# Variants of a minibinder against a Desulfovibrionaceae response regulator

The target is a Desulfovibrionaceae response regulator (a CheY-like receiver, AAA-type ATPase and DNA-binding domain containing protein).

Target sequence, possibly a single domain: MIPARVMIVEDEAITAMATGAMLKRLGHQVLAAVGSGQEAINAFRRQRPDLVLMDIRLDGDLDGIETAKLLRRDSDVPVVFVSAYVDNGTRNRAAEAKPFDFLPKPLDEYDLQALLNRLLPEASR

Starting minibinder sequence: GREAIRQLKEIREALKKTFFALLDIYHNSKEVSEKQKETVDDMTLDTYLALERAKQIREDLERRLQ

A model of the two together, with the target as the first chain:
Amino acid sequence: MIPARVMIVEDEAITAMATGAMLKRLGHQVLAAVGSGQEAINAFRRQRPDLVLMDIRLDGDLDGIETAKLLRRDSDVPVVFVSAYVDNGTRNRAAEAKPFDFLPKPLDEYDLQALLNRLLPEASR
Amino acid sequence: GREAIRQLKEIREALKKTFFALLDIYHNSKEVSEKQKETVDDMTLDTYLALERAKQIREDLERRLQ
Repeated sequence: MIPARVMIVEDEAITAMATGAMLKRLGHQVLAAVGSGQEAINAFRRQRPDLVLMDIRLDGDLDGIETAKLLRRDSDVPVVFVSAYVDNGTRNRAAEAKPFDFLPKPLDEYDLQALLNRLLPEASR
Repeated sequence: GREAIRQLKEIREALKKTFFALLDIYHNSKEVSEKQKETVDDMTLDTYLALERAKQIREDLERRLQ
């Protein structure tokens, strides 16, 4: 299996570090861990990841949904939203960004493993 | 009540402080081994789980105080 290079967008440092630890234990790489939508856009422009794990709630002017829309305007990067409880309105807005998947908080290694297995399918013939 | 919610917020901050203090000690170690890296990852995951449990208890209490 080829390691995926994953960008983590999460404003809580320990949550971001825990996510990174899980990815590394699964054999994948943390390309960047950033705490805001603006930092995510900047990091994305420097190095394109194979996957973005995006917290729906981010501090600042850009939330995770708007950040995902901006990243996907010029790319087909798969975005997976990570969320605690959200109301139906927020969930419907998130769906407009056409994410690859939604994962609940707290994240666990089983959910991440299942996600990454789906992300890296064998090439279609 | 309100006192329990305040105590949970204080516990959250203490857990973060303790985690980063321990991380600092490991980061400044002259020996960096695979066992030390594994220990930091385990410590990170344990701290993450403790923080999430405290958050869930706080949120449950806040709902009951409406």

All structures, and all gains or losses in binding, are computed rather than measured.

## Design 1: F19L and L45E

The binder edits F19L and L45E sharply decrease predicted affinity. In the starting design, F19 (helix 1) rests on target I14 and M17, and L45 (helix 2) on target A18, A21, M22 and R25. The variant cannot be placed reliably, plausibly because it shrinks one hydrophobic side chain and brings charge to a largely nonpolar surface. The starting design remains the current lead.

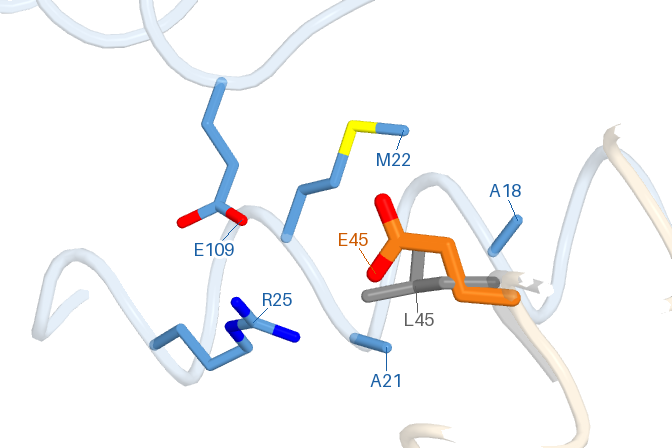
L45E overlaid on the earlier pose near target A18, A21, M22 and R25, with the old side chain gray, the new one orange and target residues blue. In every panel, a dashed line is a polar contact in that particular model; some don't hold up in repeat predictions, and the text doesn't count them.

## Design 2: R12H and K16F

With R12H and K16F in helix 1, predicted binding is greatly reduced. Binder R12 has no stable partner in the current lead, whereas K16 lies against target I14. A rigid ring may fit there less well than flexible lysine, but no dependable pose is available to confirm this.

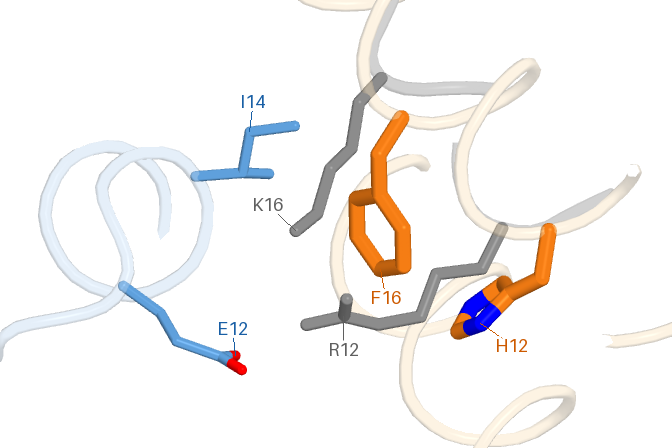
K16F and R12H overlaid on the earlier pose, beside target E12 and I14.

## Design 3: L49K and L51F

Predicted affinity increases greatly with L49K and L51F in helix 2. Where L49 had no steady contact, K49 meets target P106 and forms a salt bridge with target D108. F51 keeps the contact with target I14 and adds target E12. Elsewhere, binder F20, D41 and Y48 gain contacts with target M17, R25 and I14, respectively, while D41 leaves target A21 and binder T44 leaves target M17 and A18. The new charge pair is a plausible contributor, although neither edit is tested alone. This design becomes the current lead.

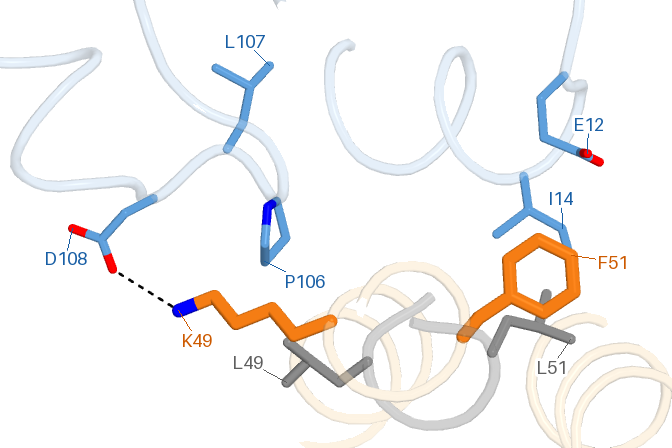
L51F and L49K with target E12, I14, P106, L107 and D108.

## Design 4: F19Q and E59D

Combining F19Q with E59D strongly reduces predicted binding. In the current lead, F19 covers target I14, M17 and A18, while E59 in helix 2 only grazes target R57. The variant's placement is uncertain, but polar glutamine probably suits that hydrophobic patch poorly.

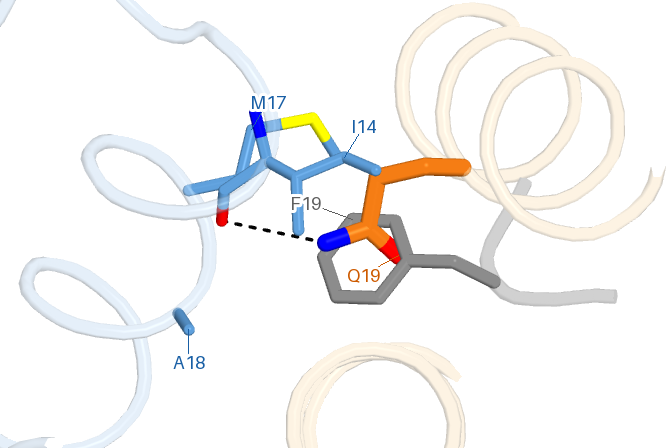
F19Q with target I14, M17 and A18.

## Design 5: E52G and E59D

E52G and E59D produce a large decrease in predicted affinity, with no reliable pose. Glycine removes the side chain that lies along target K105 and P106 and may destabilize helix 2. E59D is shared with design 4, however, so shortening the acid near target R57 could contribute to both losses.

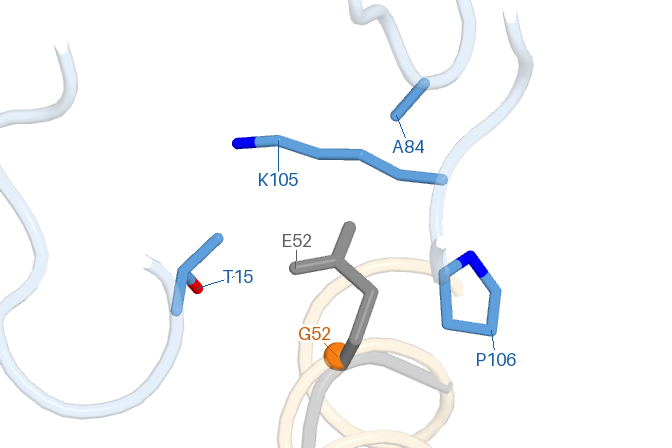
E52G overlaid on the earlier pose, beside target T15, A84, K105 and P106.

## Design 6: Y48I and F51R

After Y48I and F51R, predicted binding is much reduced. Binder Y48, in helix 2, normally sits among target I14, T15, A18, M22, P106 and L107 and hydrogen-bonds to the L107 backbone. Isoleucine lacks both ring and hydroxyl, and arginine replaces the ring beside target E12 and I14. Either change might explain why no convincing complex emerges.

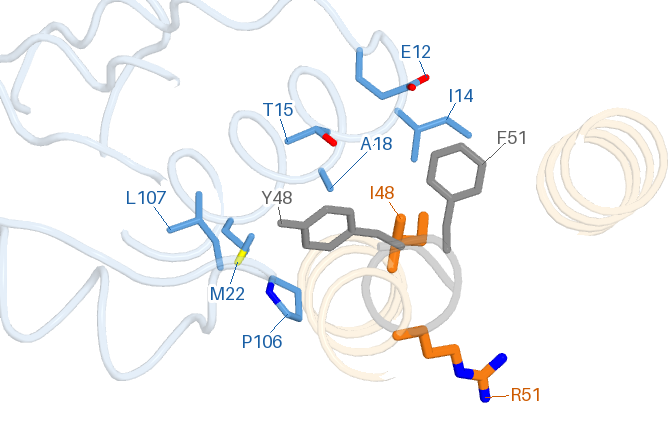
Y48I and F51R overlaid on the earlier pose, near target E12, I14, P106 and L107.

## Design 7: F20Y and L23W

The helix 1 edits F20Y and L23W improve predicted binding. The partners stay the same: target I14 and M17 for position 20, and target M17 for position 23. Larger aromatics may cover this patch more fully, though the contacts alone do not explain the gain. Both edits pass into the current lead.

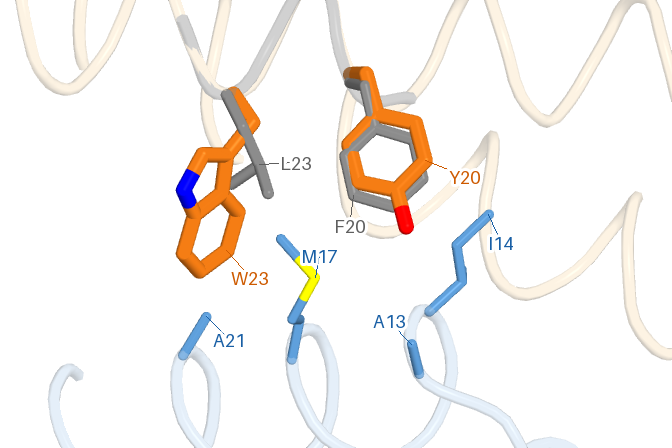
F20Y and L23W with target A13, I14, M17 and A21.

## Design 8: K16F and Y48F

Predicted affinity decreases steeply with K16F and Y48F, and the binder has no trustworthy placement. F48 lacks the hydroxyl for bonding to the target L107 backbone. K16F, beside target I14, also appears in design 2 and may share responsibility.

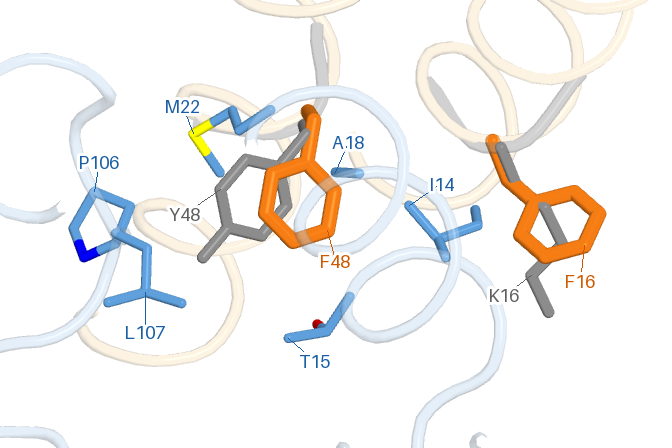
K16F and Y48F overlaid on the earlier pose, near target I14, A18, P106 and L107.

## Design 9: K16A and Y48W

When the same positions receive K16A and Y48W, predicted binding is reduced, though less severely. Binder A16 only brushes target I14. W48 preserves the broad packing but hydrogen-bonds to target T15 instead of the L107 backbone, and binder E52 approaches the like-charged target E12. Tryptophan may thus be a partial substitute for tyrosine.

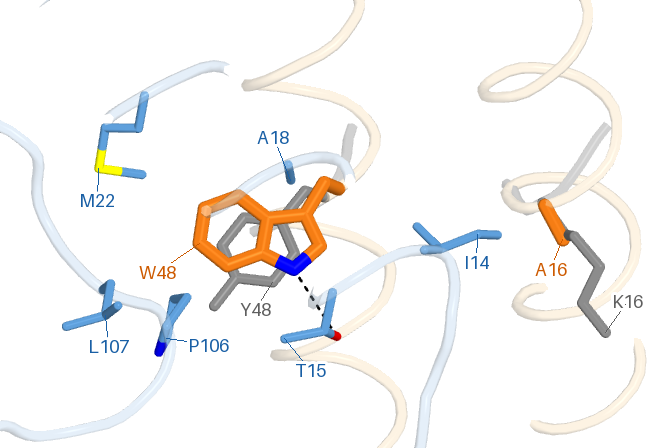
Y48W and K16A with target I14, T15, P106 and L107.

## Design 10: W23L and L45W

W23L together with L45W greatly decreases predicted affinity. L23 scarcely reaches target M17, and W45 keeps target A18 and M22 but exchanges R25 for A21. Among other shifts, binder D42 loses its salt bridge to target R25 and binder K55 nears the like-charged target K105. A new hydrogen bond from binder E52 to target T15 apparently does not compensate.

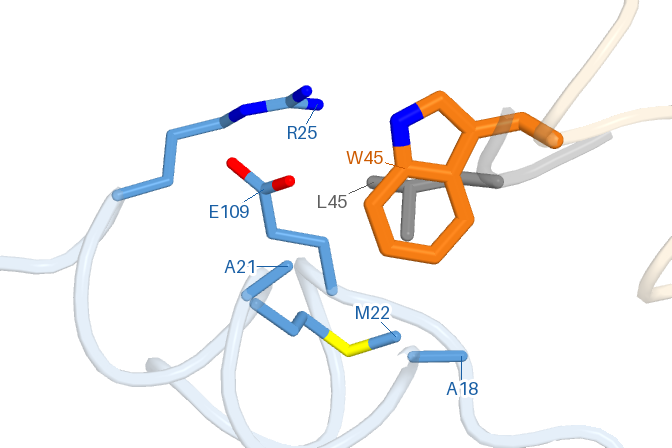
L45W with target A18, A21, M22 and R25.

## Design 11: L45V and E59N

Predicted binding is sharply reduced by L45V and E59N. In the current lead, L45 contacts target A18, M22 and R25, and E59 forms a salt bridge with target R57. The new pose is unresolved, but valine has less reach and asparagine has no charge to pair.

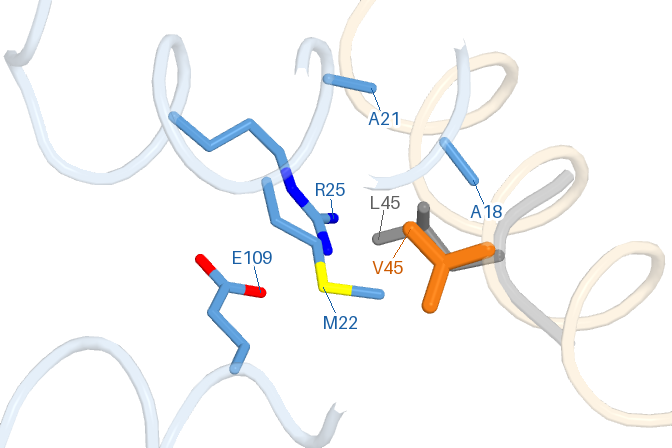
L45V with target A18, A21, M22 and R25.

## Design 12: L45K and E52R

With L45K and E52R, predicted affinity decreases greatly, and no dependable complex results. The original side chains lie near target R25 and K105, respectively, so the added positive charges may be repelled.

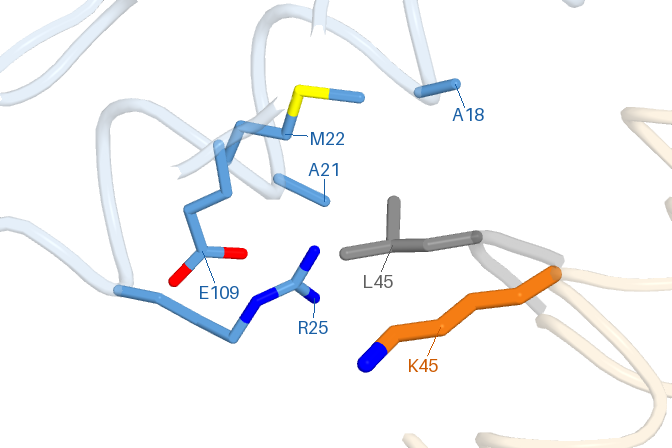
L45K with target A18, M22, R25 and E109.

## Design 13: F19Y and K49M

F19Y and K49M leave predicted binding much reduced. Y19 retains target I14 and M17 and replaces packing on target A18 with a backbone hydrogen bond. M49 still touches target P106 but cannot pair with D108. Binder L45 and Y48 also lose target A18 and I14, respectively, and nearby charges rearrange, so both the missing salt bridge and disturbed packing may matter.

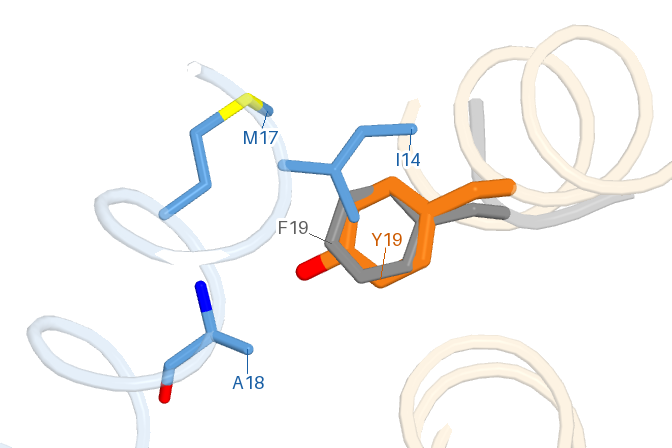
F19Y with target I14, M17 and A18.

## Design 14: D41L and F51V

Predicted affinity increases with D41L and F51V in helix 2. L41 lies against target R25 in place of a salt bridge, while V51 gives up steady contact with target E12 and I14. Binder W23 gains target A21, and F19 loses target A18. Leucine may suit the aliphatic part of the arginine, and a ring at position 51 appears dispensable here. This design becomes the current lead.

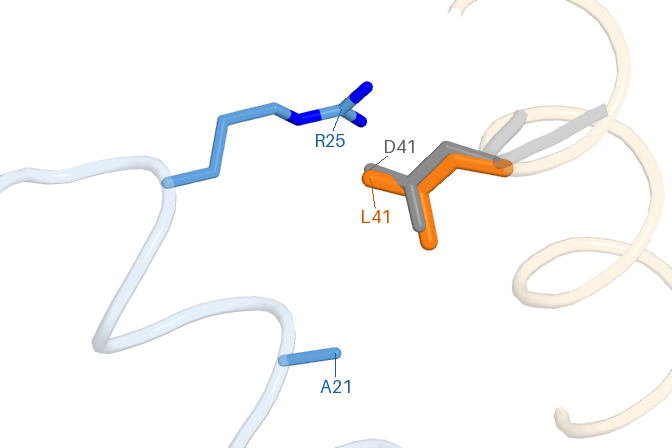
D41L with target A21 and R25.

## Design 15: R12E and R53Y

R12E and R53Y leave predicted binding essentially unchanged. Binder position 12 loses its salt bridge to target E12, but binder K55 forms one, perhaps compensating. In helix 2, Y53 touches target P106 as R53 does. Neither edit is retained.

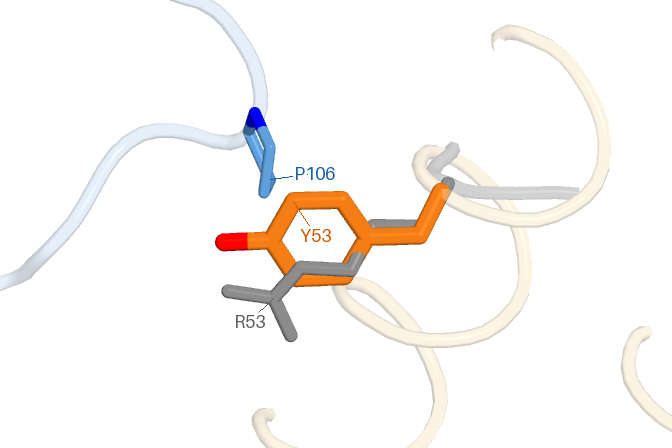
R53Y with target P106.

## Design 16: F19S and Y48F

A large decrease in predicted affinity follows F19S and Y48F. S19 loses target M17 and hardly reaches I14. F48 keeps target I14 and A18 but loses T15, P106 and L107, including the backbone hydrogen bond. Both aromatic anchors appear compromised.

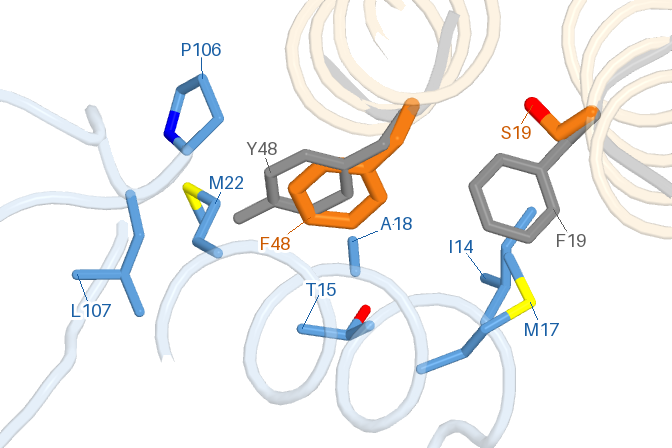
Y48F and F19S with target I14, T15, M17, A18, P106 and L107.

## Design 17: L45D and R63M

With L45D and R63M, predicted binding is reduced. D45 loses target A18 and only skims M22, which binder Y48 now contacts. Near the end of helix 2, M63 lacks the contact that arginine makes with target Y85. Lost packing at either site could be responsible.

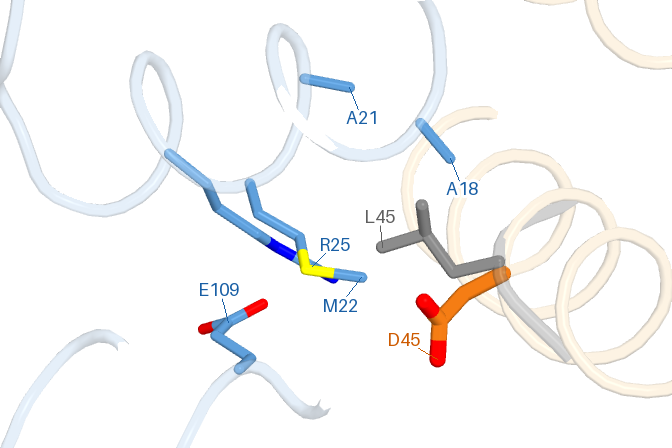
L45D with target A18, A21, M22 and R25.

## Final design and interface preferences

Design 14 ranks best overall, with a confidently modelled interface and much higher predicted affinity than the start. It carries F20Y, L23W, D41L, L49K and L51V.

Final sequence: GREAIRQLKEIREALKKTFYALWDIYHNSKEVSEKQKETVLDMTLDTYKAVERAKQIREDLERRLQ

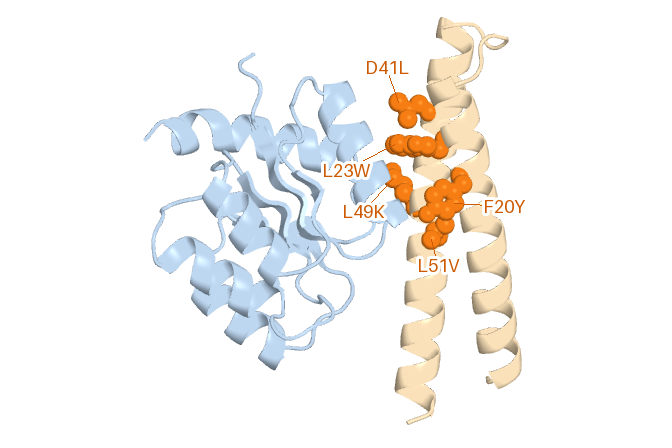
The final complex, with the target pale blue, the binder pale orange and side chains that differ from the start as orange spheres.

Because all edits come in pairs, preferences at single positions are inferred. The predictions favor an aromatic helix 1 face, with binder F19, Y20 and W23 covering target I14, M17 and A21, and K16 alongside. On helix 2, they favor leucine at 45 against target A18 and M22, and tyrosine at 48 for broad packing and a hydrogen bond to the target L107 backbone.

Around this core, the modelled charges are complementary: binder K49 pairs with target D108, binder E38 and D42 with target R25, and binder E59 with target R57. Leucine at 41 is favored together with valine at 51, and positions 12 and 53 tolerate the pair of edits tried. The predictions argue against replacing binder K16, F19 or Y48, making position 45 charged, smaller or bulkier, and removing the charges of K49, E52 or E59.